# Editing a nanobody against an HPr family phosphocarrier protein

This site on an HPr family phosphocarrier protein from Eubacteriales mixes greasy and charged chemistry. A binder must cover exposed helical leucine, methionine and phenylalanine side chains while accommodating acidic and basic neighbours, which are costly to bury without partners. All structures and outcomes here are computed, and none is measured.

Target sequence: MVSKEFTINNELGLHMRPASLLSQMAAKYQSNITVKYNGKDFNCKSVMLLMTALIKKGSEIELVCDGPDEAEALEALSAFIDSGMGD

Starting nanobody: EVQLVESGGGLVQAGGSLGLSCSASGLTVSDYSNGWYRQAPGKQREFVARITRRGRIGYADTVKGRFTISRDNAKNTVYLQMNSLKPEDTAVYYCSSIGLSLDLYWGQGTLVTVSS

Backbone model:
């Protein structure tokens, strides 16, 4: 199990477009991938659950990858979050 | 075939400056989000700077005010100007590109050593 913290800098937070792209990238990996925010866990592979989190600009999240490809998943998803998630 | 090739690394005294370049082939840098990352021995690779497709720029807190990312679309090249260098900046520096296809590309890295 590996994890990393991020501050979300997208002006509109993690709404439909960045959430959809993040979930698409997460779905490439076998590991369980969880976004932790405000004491709750959200399945990163579900765009609908990510949208329910209401993650806004300036929010701090933890990305947790647990599984056979956890290191690869964390590396790729970290780079995608850092890139602005399509914004 | 996509290639990202970093250059400009070297040995520099603390307080000095160094400019890095990342030349791209097989992709057009303006269509991608481009980033710089660094990895010191025994540490995880860490984010340094990004410039998005739309030209939005961001920096890690540890380099804000000292480092400047830029992009020259005509030369298909991304730059990192590093000023006021500290020994803590010693690392291998990597450029990266990721687009809407979600394919992630990395360069092979260039070593920057900052001596006190």
């Amino acid at each position: 199990m590996v994890s990393k913290e991020f501050t979300i800098n997208n002006e509109l937070g993690l709404h439909m477009r960045p959430a959809s792209l993040l979930s698409q990238m997460a779905a490439k990996y076998q590991s369980n991938i969880t976004v932790k925010y405000n004491g709750k866990d959200f399945n990163c592979k579900s765009v609908m659950l990510l949208m329910t989190a209401l993650i806004k600009k300036g929010s701090e999240i933890e990305l947790v990858c647990d599984g056979p490809d956890e290191a690869e998943a964390l590396e790729a998803l970290s780079a995608f979050i850092d890139s602005g998630m399509g914004d | 075939e996509v290639q990202l090739v970093e250059s400009g690394g070297g040995l520099v005294q603390a307080g000095g400056s160094l400019g890095l370049s990342c030349s791209a082939s097989g992709l057009t840098v303006s269509d991608y989000s481009n980033g710089w990352y660094r990895q010191a021995p025994g540490k995880q690779r860490e984010f340094v700077a990004r410039i998005t497709r739309r030209g939005r720029i961001g920096y890690a807190d540890t380099v804000k005010g000292r480092f400047t990312i830029s992009r020259d679309n005509a030369k298909n090249t991304v730059y990192l100007q590093m000023n006021s260098l500290k020994p803590e900046d010693t690392a291998v520096y990597y450029c990266s590109s990721i687009g809407l296809s979600l394919d992630l590309y990395w360069g092979q890295g260039t070593l920057v050593t900052v001596s006190s």

Numbering is sequential along each chain, not an antibody scheme. Initially, the binder's CDR3 covers the target's Leu21, Met25 and Phe80, while its framework and other loops meet Glu75, Asp82 and Ser83. Each round edits the binder's current lead, and only rounds that improve on it are carried forward.

## Round 1: Arg50 to Tyr

With Arg50 to Tyr, the binder plausibly binds far worse. In CDR2, Arg50 hydrogen-bonds to the backbone of the target's Asp82 and packs against Asp82 and Ser83. The variant has no reliable pose, suggesting that tyrosine cannot replace a flexible, positive donor beside this acidic helix end.

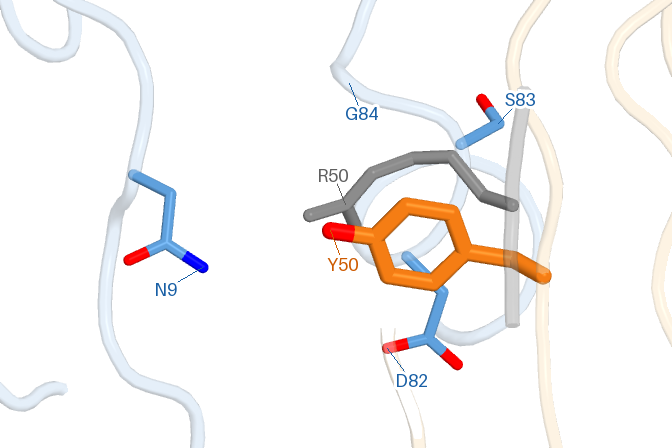
Arg50 to Tyr near Asn9, Asp82, Ser83 and Gly84, with the old side chain gray, the new orange and target residues blue. In every panel, a dashed line is a polar contact in that particular model; the text goes by what most predictions agree on, which may be fewer bonds.

## Round 2: Arg56 to Asn, Ile98 to Thr

Together, these edits are predicted to weaken binding. Ile98 in CDR3 lies against the target's Met25 and Phe80, whereas threonine only grazes Phe80 and Ser83. Position 56 loses a marginal contact with Asp87, and the binder's Arg50 stops packing on Asp82. Reduced hydrophobic cover is a likely cause, though neither edit is isolated.

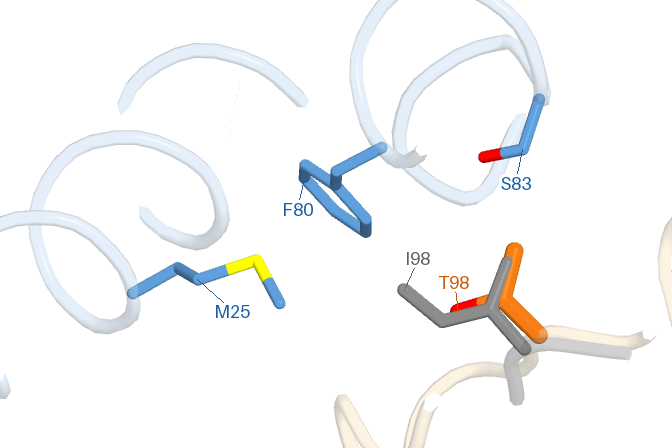
Ile98 to Thr, with the target's Met25, Phe80 and Ser83.

## Round 3: Asn34 to Leu, Arg54 to Asp, Gly58 to Ala, Leu102 to Val

This variant's predicted association is strongly disfavored relative to the current lead, and no dependable pose emerges. Leu102 in CDR3 spans the target's Leu21, Gln24, Met25 and Phe80, so shortening it may matter. Asp54 could also repel the target's Asp87. Positions 34 and 58 had no stable contacts.

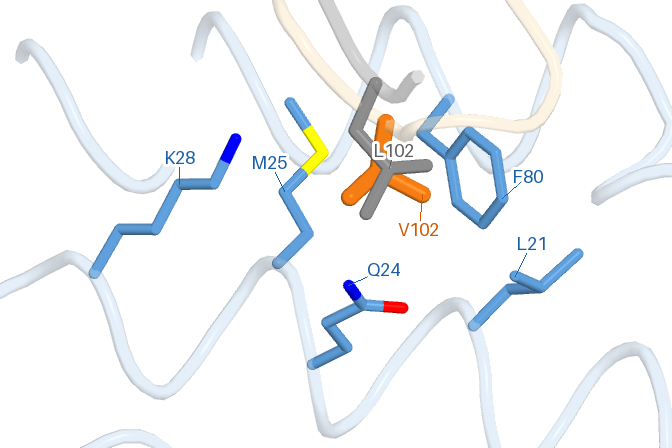
Leu102 to Val, with the target's Leu21, Gln24, Met25, Lys28 and Phe80.

## Round 4: Val29 to Ile, Asn34 to Leu, Leu102 to Val, Asp103 to Ser

With these edits, the modelled binder holds the target much less firmly. Its placement is again uncertain. Val29 had no lasting contact, and Asp103 only brushed the target's Lys28. Leu34 and Val102 recur from round 3, making both suspects.

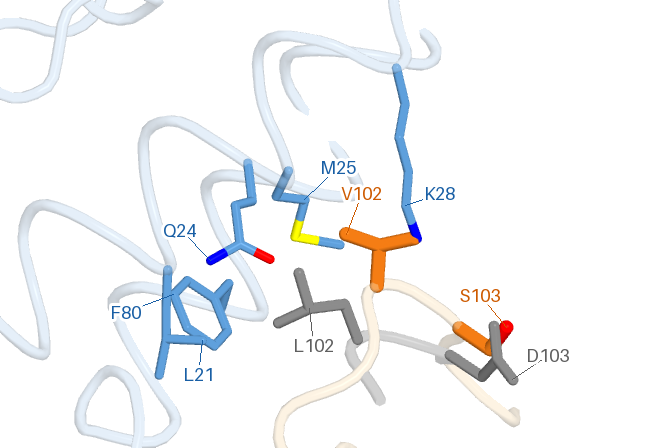
Leu102 to Val and Asp103 to Ser, laid onto the earlier pose beside the target's Leu21, Gln24, Met25, Lys28 and Phe80.

## Round 5: Ser33 to Asn, Asp103 to Glu

In this variant, the computed hold is far weaker. Ser33 in CDR1 sits against the target's Ser83 and hydrogen-bonds to its backbone. Asparagine may be too bulky there, but without a trustworthy pose or separate tests, Glu103 could also be responsible.

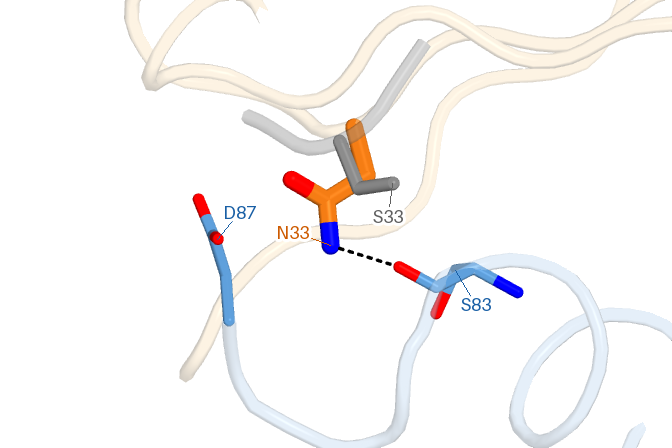
Ser33 to Asn, with the target's Ser83 and Asp87.

## Round 6: Arg50 to Tyr, Arg56 to Thr, Ile98 to Leu, Asp103 to Trp

After these edits, the binder is expected to bind far more loosely. No convincing pose forms. Tyr50 produces such a loss alone, so little can be learned about its companions.

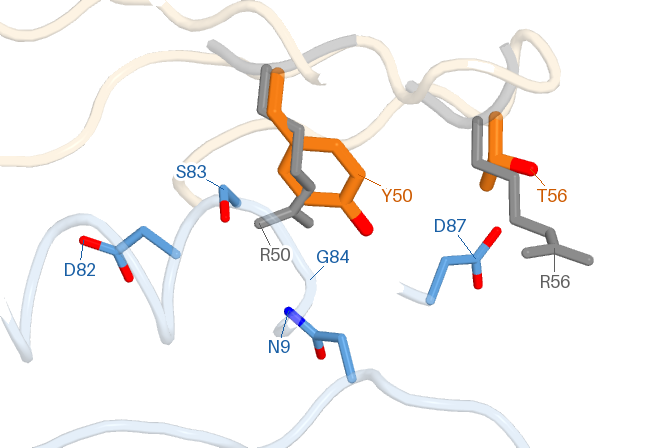
Arg50 to Tyr and Arg56 to Thr, with the target's Asn9, Asp82, Ser83, Gly84 and Asp87.

## Round 7: Leu102 to Tyr

With Leu102 to Tyr, the binder plausibly binds about the same. Tyrosine covers the same hydrophobic patch and trades a backbone hydrogen bond with the target's Lys28 for a bond to Leu21's backbone. The binder's Ile98 shifts from Met25 to Ala79. The patch apparently accommodates a ring, but Leu102 stays for now.

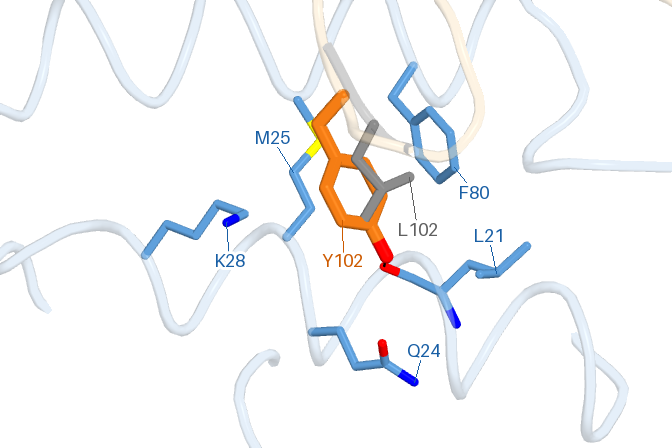
Leu102 to Tyr, with the target's Leu21, Gln24, Met25, Lys28 and Phe80.

## Round 8: Arg53 to Leu

Arg53 to Leu is predicted to strengthen binding and gives a new lead. In CDR2, the arginine sat near the target's Arg17, positive against positive. Leucine packs on Gly86, and the binder's Thr52 gains a hydrogen bond to Asp87's backbone, although Leu102 loses contact with Leu21. Relieving repulsion probably lets CDR2 settle against the target's tail.

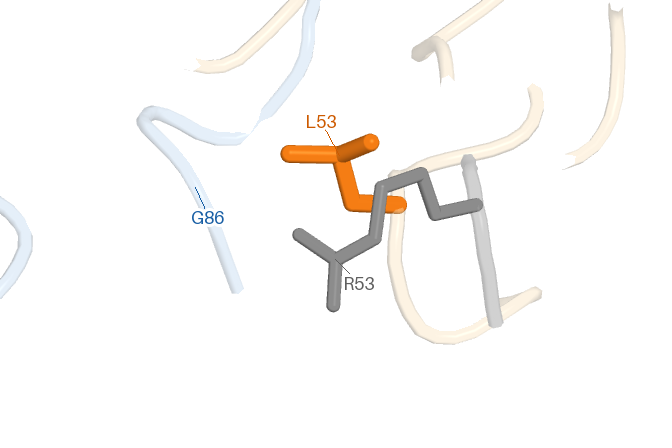
Arg53 to Leu, with the target's Gly86.

## Round 9: Arg50 to Tyr, Leu53 to Gln

For this pair, the modelled association is heavily disfavored against the current lead. The edits replace the residues touching the target's Asp82 and Gly86, and no pose is credible. Tyr50 could account for this, leaving glutamine's effect unknown.

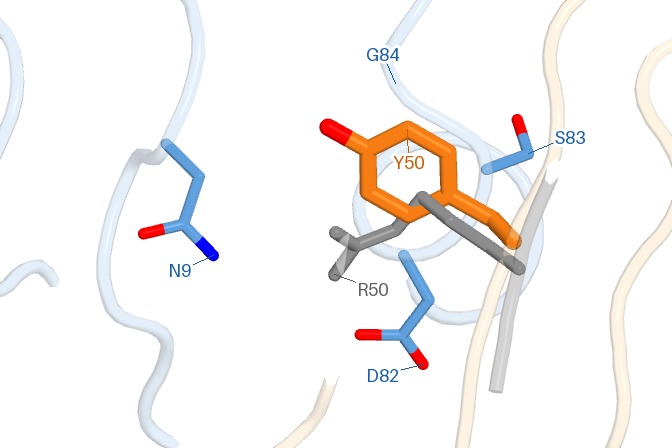
Arg50 to Tyr, with the target's Asn9, Asp82, Ser83 and Gly84.

## Round 10: Ser33 to Ala, Leu102 to Tyr

With both edits, the binder is predicted to hold the target more firmly, and becomes the current lead. Ala33 gives up the hydrogen bond to the target's Ser83 but still packs there. Tyr102 bonds to Leu21's backbone and covers Met25 and Phe80, while the binder's Ile98 again moves from Met25 to Ala79. Tyrosine's earlier neutrality hints that alanine helps, but the background has changed, so credit belongs to the pair.

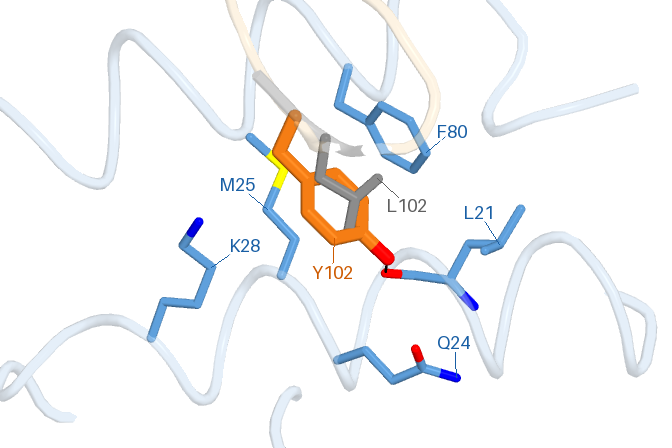
Leu102 to Tyr, shown among the target's Leu21, Gln24, Met25, Lys28 and Phe80.

## Round 11: Val29 to Ile, Ala33 to Ser, Leu53 to Arg, Tyr102 to Val

In this variant, the predicted hold is much weaker. Arg53 bonds to the backbone of the target's Gly86 but again approaches Arg17. The binder's Thr52 loses its bond to Asp87, and Tyr37 and Arg50 stop packing on Asp82. Ser33 regains its hydrogen bond, Val102 still reaches the hydrophobic patch and Ile29 makes no stable contact, so renewed repulsion is a reasonable suspect.

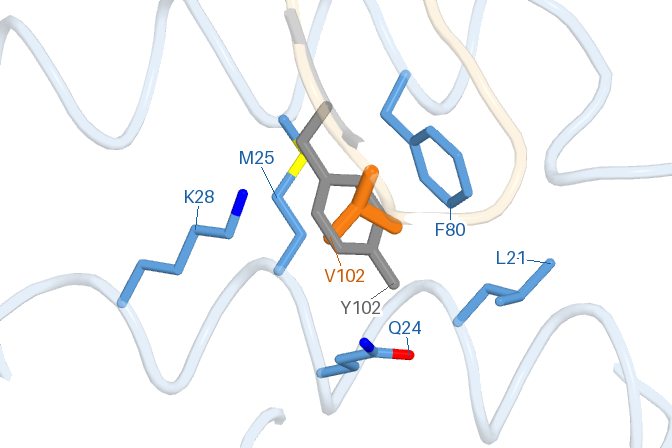
Tyr102 to Val, with the target's Leu21, Gln24, Met25, Lys28 and Phe80.

## Round 12: Arg50 to His, Tyr102 to Lys

After these edits, the model expects far looser binding. It finds no settled pose. Histidine lacks arginine's reach and dependable charge beside the target's Asp82, while lysine brings charge to a greasy patch bordered by Lys28. Either could be damaging.

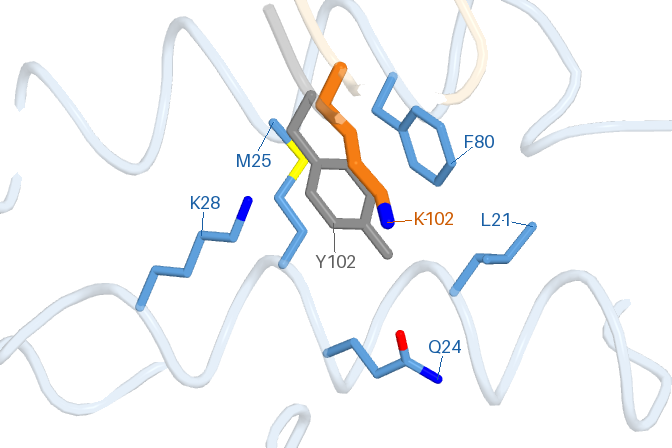
Tyr102 to Lys, with the target's Leu21, Gln24, Met25, Lys28 and Phe80.

## Round 13: Arg56 to Tyr

With Arg56 to Tyr, the binder plausibly binds much as before, and the lead stands. Both side chains only skim the target's Asp87, suggesting that this CDR2 charge contributes little.

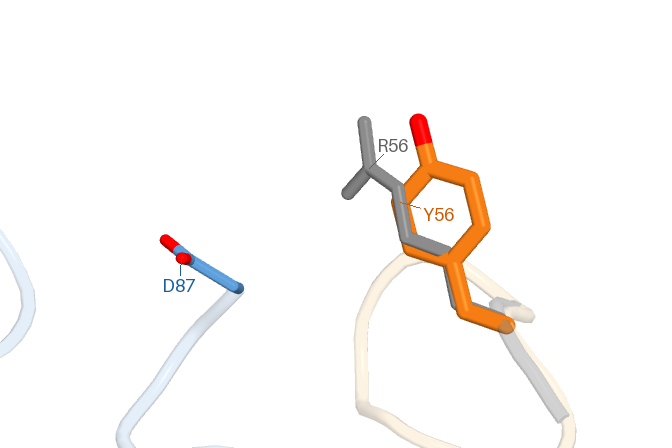
Arg56 to Tyr, with the target's Asp87.

## Round 14: Arg54 to Lys

Arg54 to Lys is predicted to leave binding about unchanged and is not adopted here. Lysine still packs on the target's Asp87 and remains near Arg17, though a backbone-to-backbone hydrogen bond with Asp87 disappears. Conserving the charge seems to preserve the balance between these neighbours.

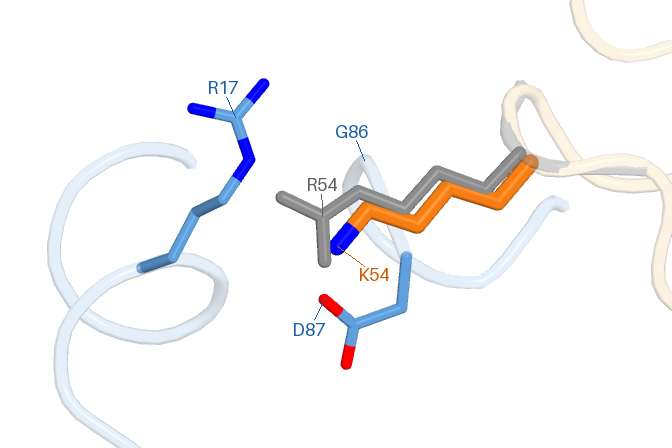
Arg54 to Lys, with the target's Arg17, Gly86 and Asp87.

## Round 15: Leu100 to Val

For Leu100 to Val, the computed association is disfavored relative to the current lead. This CDR3 leucine now rests on the target's Leu21, whereas valine merely grazes Arg17. The shorter side chain probably cannot reach its hydrophobic partner.

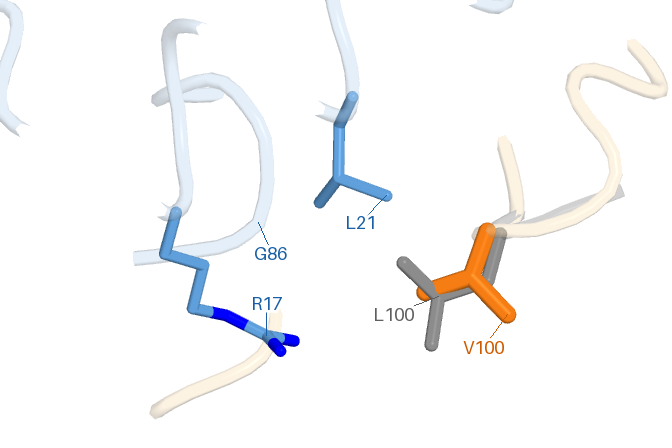
Leu100 to Val, with the target's Arg17, Leu21 and Gly86.

## Round 16: Asn34 to Gln, Arg54 to Lys, Arg56 to Tyr, Tyr102 to Phe

With these edits, the modelled binder holds the target more firmly and takes the lead. Phe102 gives up the hydrogen bond to the target's Leu21 but packs across Leu21, Gln24, Met25 and Phe80. Lys54 and Tyr56, each neutral alone, preserve their predecessors' contacts, and Gln34 has no consistent contact. Broader nonpolar packing may explain the gain, though Phe102 is not isolated.

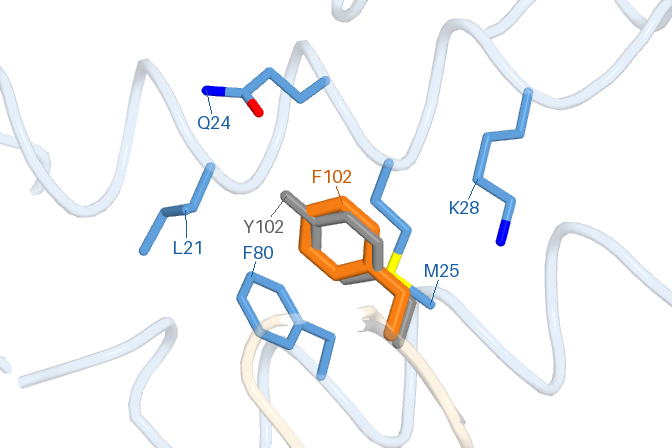
Tyr102 to Phe, with the target's Leu21, Gln24, Met25, Lys28 and Phe80.

## Round 17: Leu53 to Arg

In the Leu53 to Arg variant, the predicted hold is far weaker. Packing on the target's Gly86 gives way to a like-charge approach to Arg17, and the binder's Lys54 loses its backbone bond with Asp87. This single reversal supports the repulsion inferred in round 8.

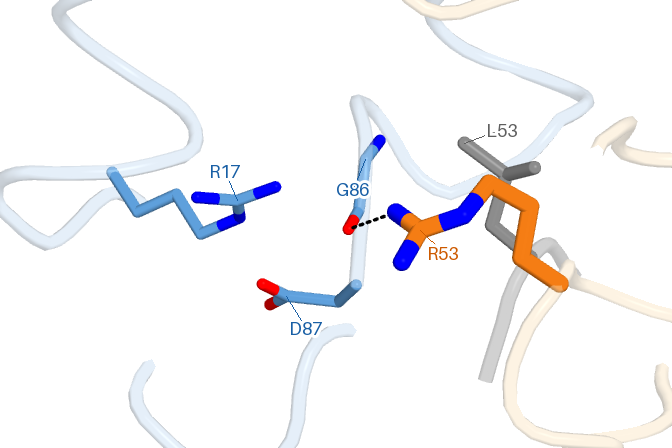
Leu53 to Arg, with the target's Arg17, Gly86 and Asp87.

## Round 18: Val29 to Ile, Leu53 to Arg, Lys54 to Arg, Phe102 to Val

After these edits, the binder is expected to bind much more loosely. Arg53 again faces the target's Arg17, despite bonding to Gly86, and position 54 loses its backbone bond with Asp87. Val102 retains the patch contacts, and Ile29 stays uninvolved. Arg53 alone could explain the loss.

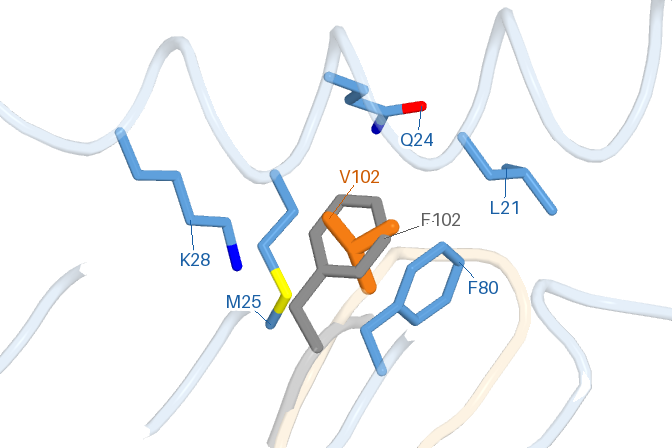
Phe102 to Val, with the target's Leu21, Gln24, Met25, Lys28 and Phe80.

## The final design

The best design comes from round 16 and carries Ala33, Gln34, Leu53, Lys54, Tyr56 and Phe102. It is predicted to bind far better than the start, with a confidently modelled interface.

Final sequence: EVQLVESGGGLVQAGGSLGLSCSASGLTVSDYAQGWYRQAPGKQREFVARITLKGYIGYADTVKGRFTISRDNAKNTVYLQMNSLKPEDTAVYYCSSIGLSFDLYWGQGTLVTVSS

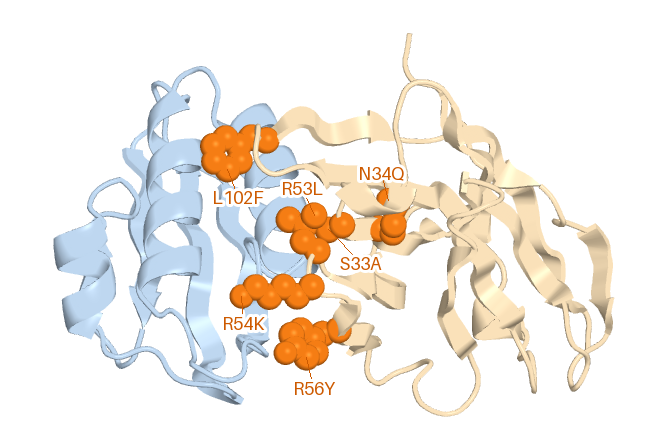
The final complex, with the target pale blue, the binder pale orange and side chains that differ from the start as orange spheres.

## What this target wants

The predictions favor substantial hydrophobic side chains in CDR3: Ile98 on the target's Ala79 and Phe80, Leu100 on Leu21, and Phe102 across Leu21, Gln24, Met25 and Phe80. Leucine and tyrosine also fit at 102. Valine at 100 is disfavored, while Thr98, Val102 and Lys102 appear only in poorer combinations.

Along the acidic helix, they favor keeping Arg50 at Asp82, as every replacement tried accompanies a large predicted loss. The unedited Tyr37 and Phe47 also meet Asp82, Arg45 forms a salt bridge with Glu75, and Leu104 covers Ala79. A small residue at 33 appears to suit Ser83, with no hydrogen bond required.

At the target's tail, they favor uncharged Leu53 against Gly86, with Thr52 and position 54 bonding to Asp87's backbone. Position 54 accepts lysine or arginine, and 56 accepts arginine or tyrosine. The clearest things to avoid are removing Arg50 and placing arginine at 53, beside the target's Arg17.